The target is a DUF1651 domain-containing protein from Vulcanococcus sp.

Target sequence: MRKQAWIQDPKTASTARFHWDPKSWSQVPWYFVDSGRPLTGAPPLLKTRRHMRRNDARKLWLALKERGWRPVKPQWGADVDP

Starting nanobody, numbered sequentially along the chain: QVQLVESGGGSVQAGGSLRLSCAASGNTYSLIFMGWFRQGPGKEREGVASIDTRSGSTYYTDSVKGRFTISQDNAKNTIYLQMNSLKPEDTAMYFCAGLALRGYLGGVPYSTIYWGRGTQVTVSS

Backbone model:
Amino acid sequence: MRKQAWIQDPKTASTARFHWDPKSWSQVPWYFVDSGRPLTGAPPLLKTRRHMRRNDARKLWLALKERGWRPVKPQWGADVDP
Amino acid sequence: QVQLVESGGGSVQAGGSLRLSCAASGNTYSLIFMGWFRQGPGKEREGVASIDTRSGSTYYTDSVKGRFTISQDNAKNTIYLQMNSLKPEDTAMYFCAGLALRGYLGGVPYSTIYWGRGTQVTVSS
């Protein structure tokens, strides 16, 4: 999985950002999974940050793709946290 | 919902030993991993050691292997870091951290991380 990746529901614009925390334990790495929705002409609606182990983050990514979510380009700034 | 309190820090000469403790309170059954990070002056925080609280499996960063040992006492909800053969480069603020299971999203578990306030370890040459 790339350093960060974005996936979005085309029906609702609900968005999840997956990004590795480089400050996690190296043998027990975790990812931030940030949920939100971009808004036209306004700051994004940021909801939650969750922590997931690498394999769990991968499972969620695949499950979202199966539900029709599609990978997208970054939807808000990389330094903006929920 | 989880509080972590470190103790056991202090000053020691190179080659000496210290034992850190981290006591957890609150919803401790949710903790799936616990461990230690450290941060030296002007440096970024780095992982030192961790333990899977259910299996007992341990992990260490390379610079401390063979010198540091992480362990747990589940009856006391406490983890320990035994630090032997201490070097000046081990000087840092040591933080206890816990990865707590919070729930499931689409059948996939997710967590949050809790941090202690830290305990200072100073190793003089």
């Amino acid at each position: 999985m790339r350093k960060q990746a974005w996936i979005q529901d085309p029906k609702t614009a609900s968005t999840a950002r997956f990004h590795w925390d480089p400050k996690s334990w190296s043998q027990v790495p975790w990812y931030f999974v940030d949920s939100g929705r971009p808004l036209t002409g306004a700051p994004p609606l940021l909801k939650t940050r969750r922590h997931m182990r690498r394999n769990d983050a991968r499972k969620l990514w695949l499950a979202l793709k199966e539900r029709g979510w599609r990978p997208v380009k970054p939807q808000w700034g990389a330094d903006v946290d929920p | 919902q989880v509080q972590l309190v470190e103790s056991g820090g202090g000053s020691v000469q190179a080659g000496g030993s210290l034992r850190l403790s981290c006591a957890a309170s609150g919803n401790t059954y949710s903790l799936i991993f616990m461990g230690w990070f450290r941060q030296g002056p002007g440096k970024e925080r780095e992982g030192v050691a961790s333990i899977d609280t259910r299996s007992g499996s341990t992990y260490y960063t390379d610079s401390v292997k063979g010198r540091f040992t992480i362990s747990q006492d589940n009856a006391k909800n406490t983890i320990y870091l035994q630090m032997n053969s201490l070097k000046p480069e081990d000087t840092a603020m040591y933080f206890c951290a816990g990865l707590a299971l919070r729930g499931y999203l689409g059948g996939v578990p997710y967590s949050t991380i809790y941090w202690g306030r830290g305990t200072q370890v100073t190793v003089s040459s």

Every structure here is computed, and every effect on binding comes from a calculation rather than an experiment.

We begin in the binder's CDR3 with P109I/T112Q. Pro109 rests against the target's helical Asp56, while Thr112 only grazes its His51. The pair ranks far worse than the starting design. No reliable pose emerges, so we cannot follow the new side chains, though losing proline's rigid ring may loosen the loop.

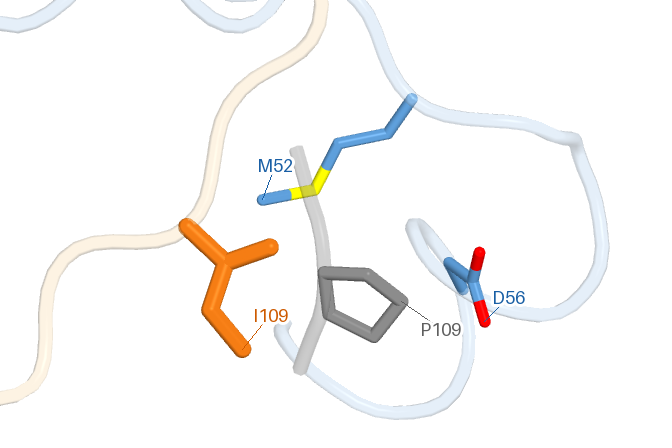
P109I overlaid on the earlier pose near target Met52 and Asp56, with the old side chain gray, the new one orange and target residues blue. Here and below, any dashes link polar atoms that lie close in one sampled model; the text counts only contacts that most of the models share.

Next comes A97M/L105T, also in CDR3. Ala97 touches the target's Trp25, and Leu105 lies against its Arg50, Met52 and Leu60. The modelled interaction gets much weaker, and the binder's placement becomes uncertain. Methionine may crowd Trp25, or threonine may be too polar for a greasy patch.

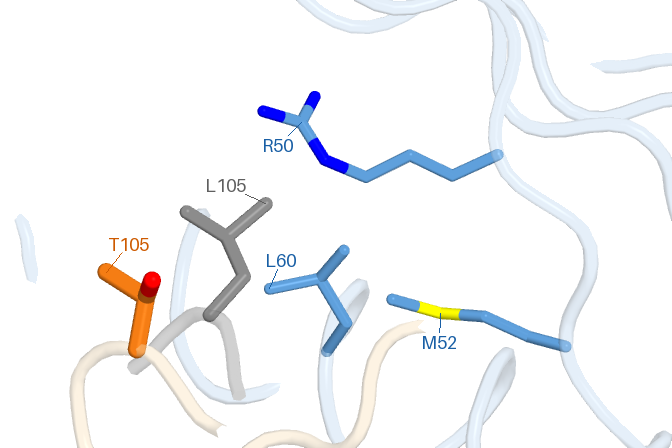
L105T overlaid on the earlier pose, with target Arg50, Met52 and Leu60.

T112I/I113T swaps two neighbors. Thr112 is at the fringe of the interface, whereas Ile113 packs against the target's strand residues Trp30 and His51. The swap is computed to be strongly unfavorable. Without a trustworthy pose, we can only suspect that it takes a hydrophobic side chain away from where it is useful.

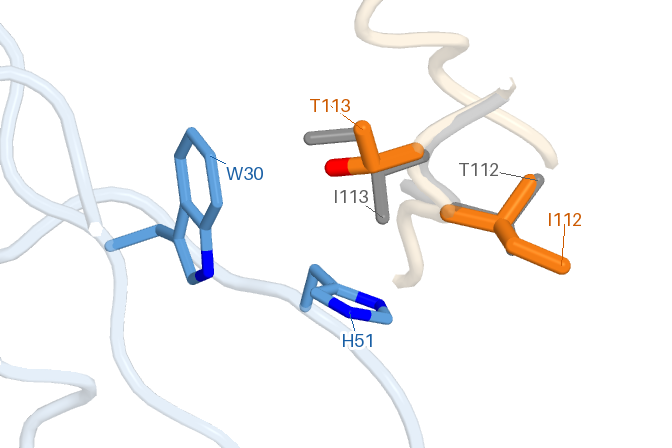
T112I/I113T overlaid on the earlier pose beside target Trp30 and His51.

In P109F/Y110F, phenylalanine replaces both the proline by the target's Asp56 and the tyrosine lying on its Arg50 and Met52. This ranks worse, and the pose is unsettled. Position 110 loses only a hydroxyl, so the proline is the more obvious suspect, but the pair cannot tell us.

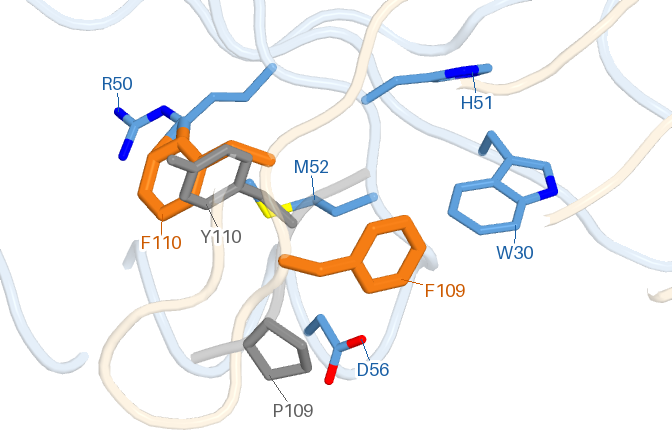
P109F/Y110F with target Trp30, Arg50, His51, Met52 and Asp56.

L105Y/Y110R alters two binder residues that share the target's Arg50 and Met52, with Leu105 also reaching Leu60. It is predicted to weaken binding greatly. There is no dependable structure to inspect, but arginine would put a positive charge near Arg50, and tyrosine may be too bulky at 105.

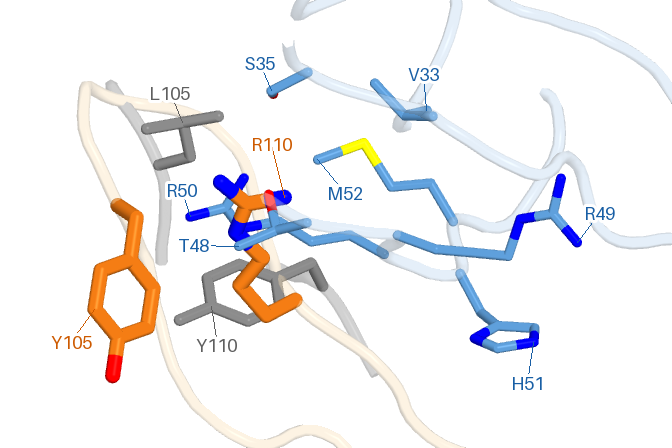
L105Y/Y110R overlaid on the earlier pose among target Val33, Ser35, Thr48, Arg49, Arg50, His51 and Met52.

With P109N/T112Y we return to the proline against the target's Asp56 and the threonine skirting its His51. The variant ranks far worse, with no convincing placement. Asparagine could in principle hydrogen-bond to aspartate, but the loop's shape may matter more than that opportunity.

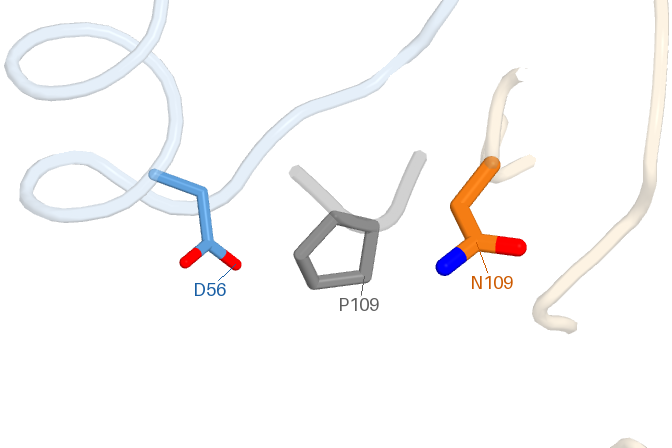
P109N overlaid on the earlier pose next to target Asp56.

Now consider S50T/L99V. The binder's Ser50, in CDR2, contacts Trp25 on a target loop, and Leu99, in CDR3, just brushes the target's His51 and Arg53. These modest changes are computed to be highly unfavorable, leaving the pose in doubt. Perhaps there is little room beside Trp25, or valine is too short. The starting design is still the running best.

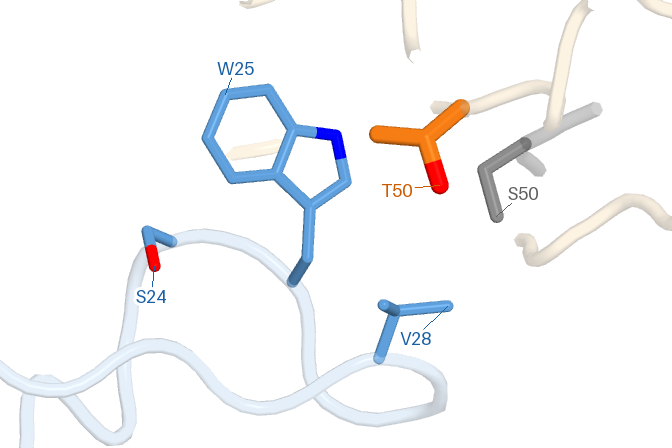
S50T beside target Ser24, Trp25 and Val28.

The next step is Y59T/L99M. Tyr59, in CDR2, leans on the target's loop residues Gln27 and Val28, while Leu99 has only its glancing contacts. The design ranks better and becomes the running best. Thr59 keeps both partners and adds Trp25, and Met99 packs against Trp30 and Arg53, plausibly because its flexible chain reaches farther.

The framework contacts shift too. The binder's Trp115 meets the target's Lys23 and Trp30, although its Arg45 comes near the like-charged Lys23. Its Trp36 and Ala49 lose backbone hydrogen bonds to Trp25, and its Phe37 leaves Ser24. The gain may reflect this broader resettling.

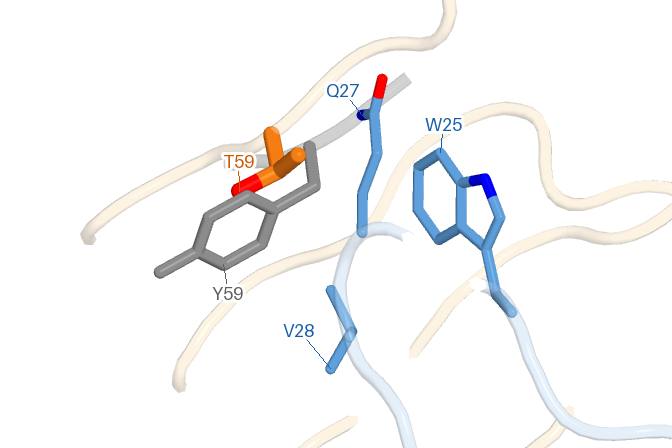
Y59T with target Trp25, Gln27 and Val28.

On that background we try S111R/I113M. Ser111 hydrogen-bonds through the backbone to the target's His51, and Ile113 sits on His51 and Trp30. The modelled interaction gets far weaker, and no pose can be trusted. Arginine may be repelled by a strand that already carries Arg50 and Arg53, and methionine may fit less snugly than isoleucine.

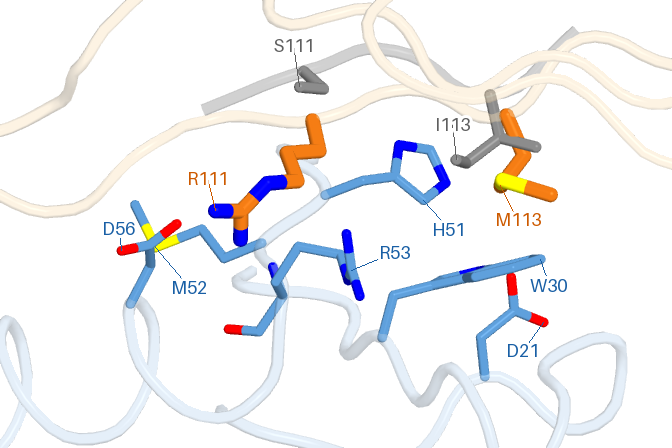
S111R/I113M overlaid on the earlier pose, with target Asp21, Trp30, His51, Met52, Arg53 and Asp56.

G106D/V108E puts two acids into CDR3. Gly106 hardly reaches the target's Arg67, while Val108 nestles among its Met52, Asp56, Lys59 and Leu60. This is predicted to weaken binding sharply, and the binder finds no clear position. Although Lys59 and Arg67 offer opposite charges, glutamate would sit against hydrophobic residues and near Asp56, which probably costs more.

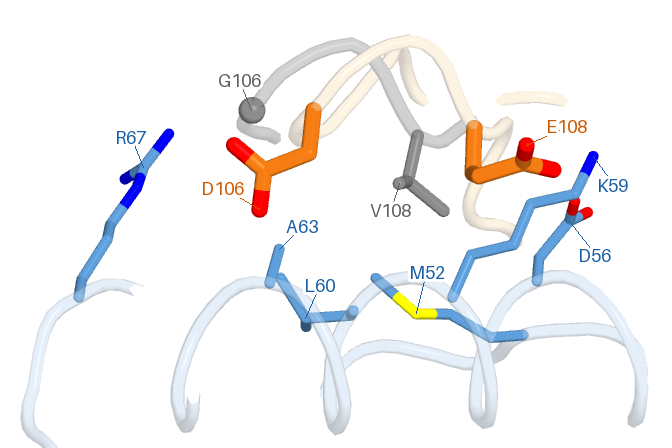
G106D/V108E overlaid on the earlier pose, with target Met52, Asp56, Lys59, Leu60, Ala63 and Arg67.

L105I/G106L addresses the same stretch, where Leu105 spans the target's Arg50, Met52 and Leu60 and Gly106 has no side chain to offer Arg67. The pair is computed to be favorable, and we carry it forward. Ile105 retains only Leu60, but Leu106 lies along the target helix against Leu60, Ala63, Leu64 and Arg67. Covering that largely hydrophobic face is the likely benefit, though the changes are not tested separately.

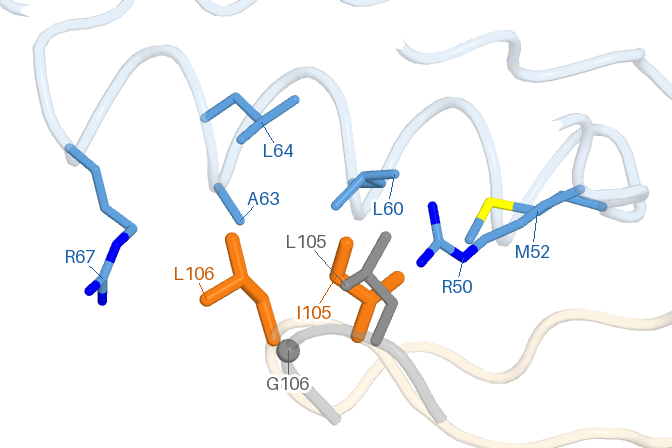
L105I/G106L with target Arg50, Met52, Leu60, Ala63, Leu64 and Arg67.

Next, F33D/P109S. Phe33, in CDR1, packs against the target's Val28 and Arg53, and Pro109 against its Asp56. The result ranks worse than the running best. Asp33 forms a salt bridge with Arg53, which also gains a salt bridge from the binder's Asp52 and a backbone hydrogen bond from Ile32. Ser109 hydrogen-bonds to Asp56. However, the binder's Met99 leaves Arg53 and its Trp115 leaves Trp30. The polar bonds apparently do not repay the lost packing and rigidity.

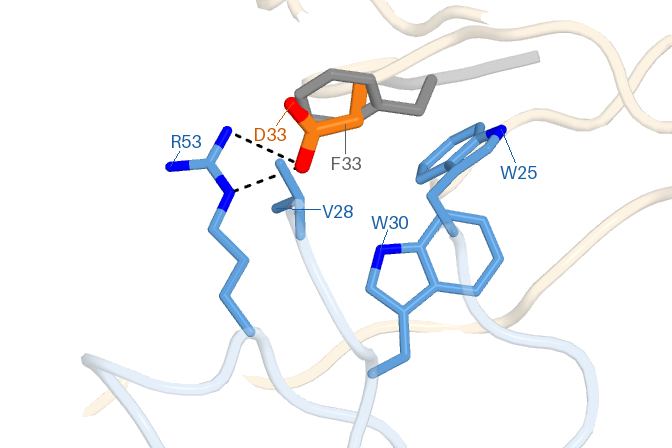
F33D with target Trp25, Val28, Trp30 and Arg53.

Y110T/S111F moves the aromatic ring along by one position. Tyr110 covers the target's Arg50 and Met52, and Ser111 makes the backbone link to its His51. The modelled interaction gets weaker. Thr110 keeps the same partners, and Phe111 preserves the link while packing on His51 and Arg53. The binder's Met99 also reaches Trp25, but its Arg102 now lies against Arg50. That like-charge approach, or threonine's smaller surface, may explain the loss.

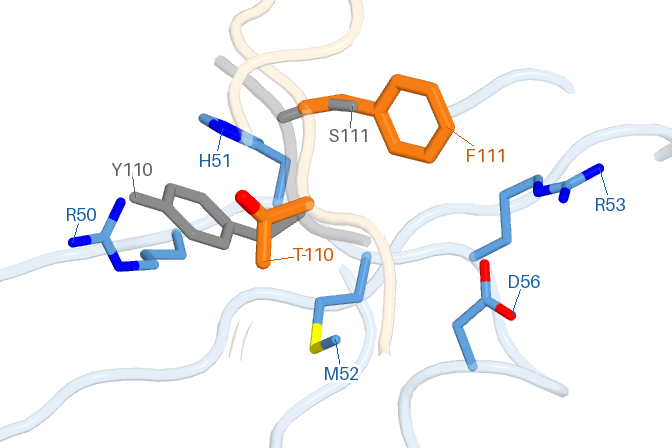
Y110T/S111F with target Arg50, His51, Met52, Arg53 and Asp56.

Then we have G35S/I105V. Gly35, in CDR1, scarcely meets the target's Trp25, and Ile105 touches its Leu60. This step is predicted to strengthen binding and gives us a new running best. Val105 still touches Leu60, while Ser35 makes no lasting target contact. The binder's Thr59 loses Gln27, and its Ser111 gives up a hydrogen bond to His51 while keeping the backbone-to-backbone one. The contacts do not explain the improvement.

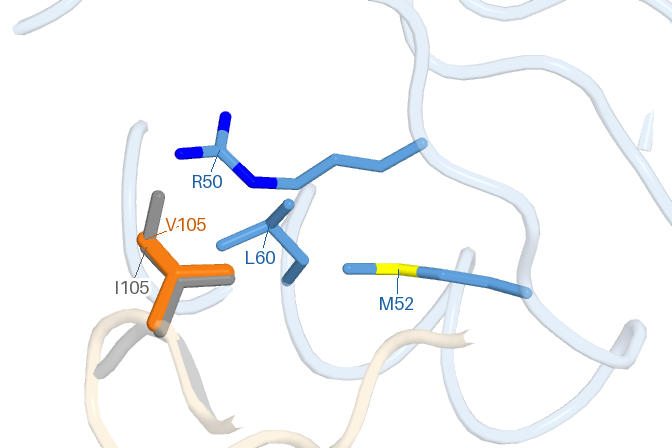
I105V with target Arg50, Met52 and Leu60.

For D52K/I113F, note that in the running best the binder's Asp52, in CDR2, forms a salt bridge with the target's Arg53, while Ile113 remains on Trp30 and His51. The variant ranks far worse. Lys52 sets a positive charge beside Arg53, presumably turning attraction into repulsion, while Phe113 keeps isoleucine's partners. The binder's Thr59 regains Gln27, but Phe33 loses Arg53, Trp115 loses Trp30, and Phe37 loses a Ser24 contact it had recovered.

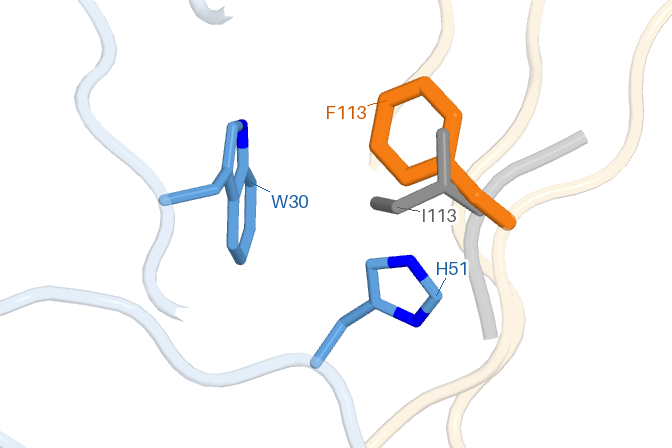
I113F against target Trp30 and His51.

T59Y/L106F restores the original tyrosine and enlarges position 106. Thr59 touches the target's Trp25 and Val28, and Leu106 its Leu60, Ala63, Leu64 and Arg67. The combination is computed to be unfavorable. Tyr59 has the same partners as threonine, but Phe106 holds only Leu64 and Arg67. A flat ring probably follows this helix less well than branched leucine, although tyrosine may share the cost.

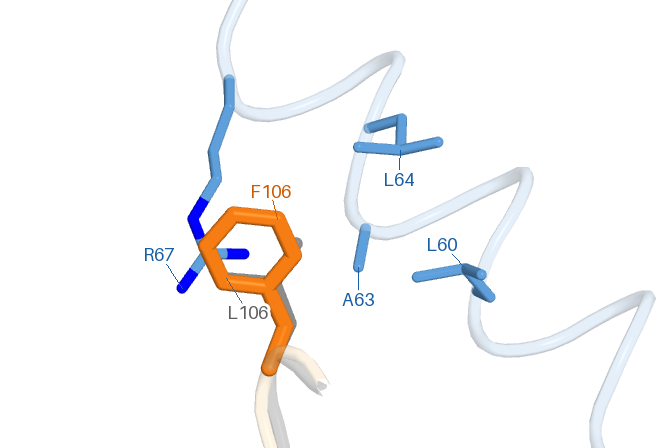
L106F with target Leu60, Ala63, Leu64 and Arg67.

In S50M/M99L, we change a serine that now only skims the target's Trp25 and Val28, and a methionine packed against its Trp30 and Arg53. The modelled interaction gets much weaker. Met50 packs on Trp25 and Val28, but Leu99 loses Trp30 and hardly reaches Arg53. The binder's Phe33, Phe37 and Trp115 lose Val28, Ser24 and Trp30, respectively. Added bulk at 50 may push the target loop away, while leucine at 99 seems to fall short.

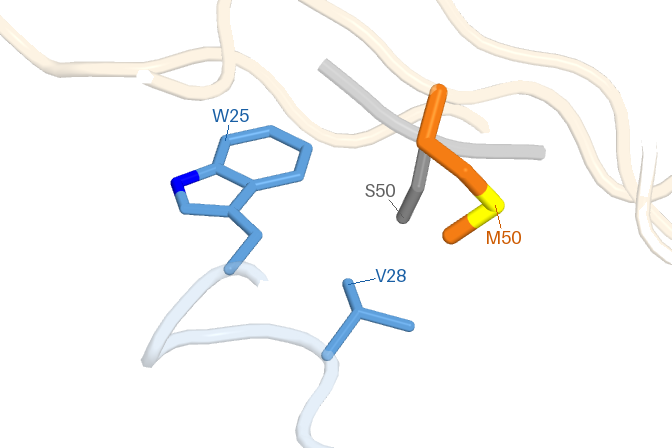
S50M beside target Trp25 and Val28.

The overall best is therefore the design reached with G35S/I105V. It carries G35S/Y59T/L99M/L105V/G106L relative to the start and ranks far better, with moderate confidence in its predicted interface.

Final sequence: QVQLVESGGGSVQAGGSLRLSCAASGNTYSLIFMSWFRQGPGKEREGVASIDTRSGSTTYTDSVKGRFTISQDNAKNTIYLQMNSLKPEDTAMYFCAGMALRGYVLGVPYSTIYWGRGTQVTVSS

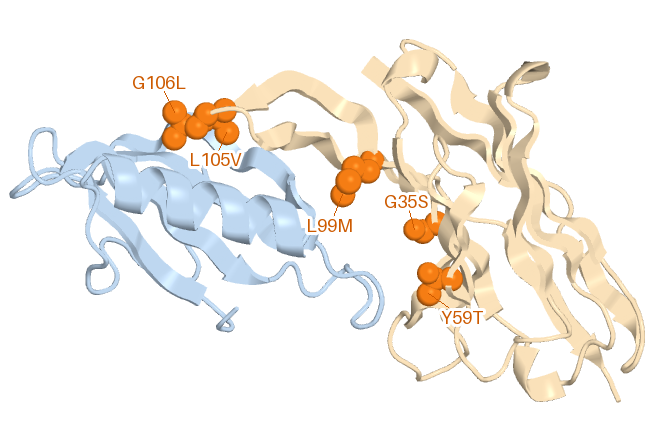
The final complex, with the target pale blue, the binder pale orange and the side chains that differ from the start as orange spheres.

So what does this target want? Since the changes all come in pairs, preferences at single positions are inferences. Along the target helix from Asp56 to Arg67, the predictions favor aliphatic side chains in CDR3: compact Val105, Leu106 across the hydrophobic face, and Val108 by Met52 and Leu60, with Pro109 retained beside Asp56.

On the target's strands, they favor Tyr110 over Arg50 and Met52, a backbone hydrogen bond from Ser111 to His51, and hydrophobic cover for Trp30 from Met99, Ile113 and the framework's Phe37 and Trp115. The target's Arg53 is best served by an acid at binder position 52, together with packing from Phe33 and Met99. Around its Trp25 and Val28, they favor small residues at 50 and 59, next to the rings of Phe33 and Phe37.

The predictions disfavor positive charges near the target's Arg50 and Arg53, acids or aromatic rings at binder positions 105 to 108 where tried, extra bulk at 50, and trading hydrophobic packing or Pro109 for polar bonds.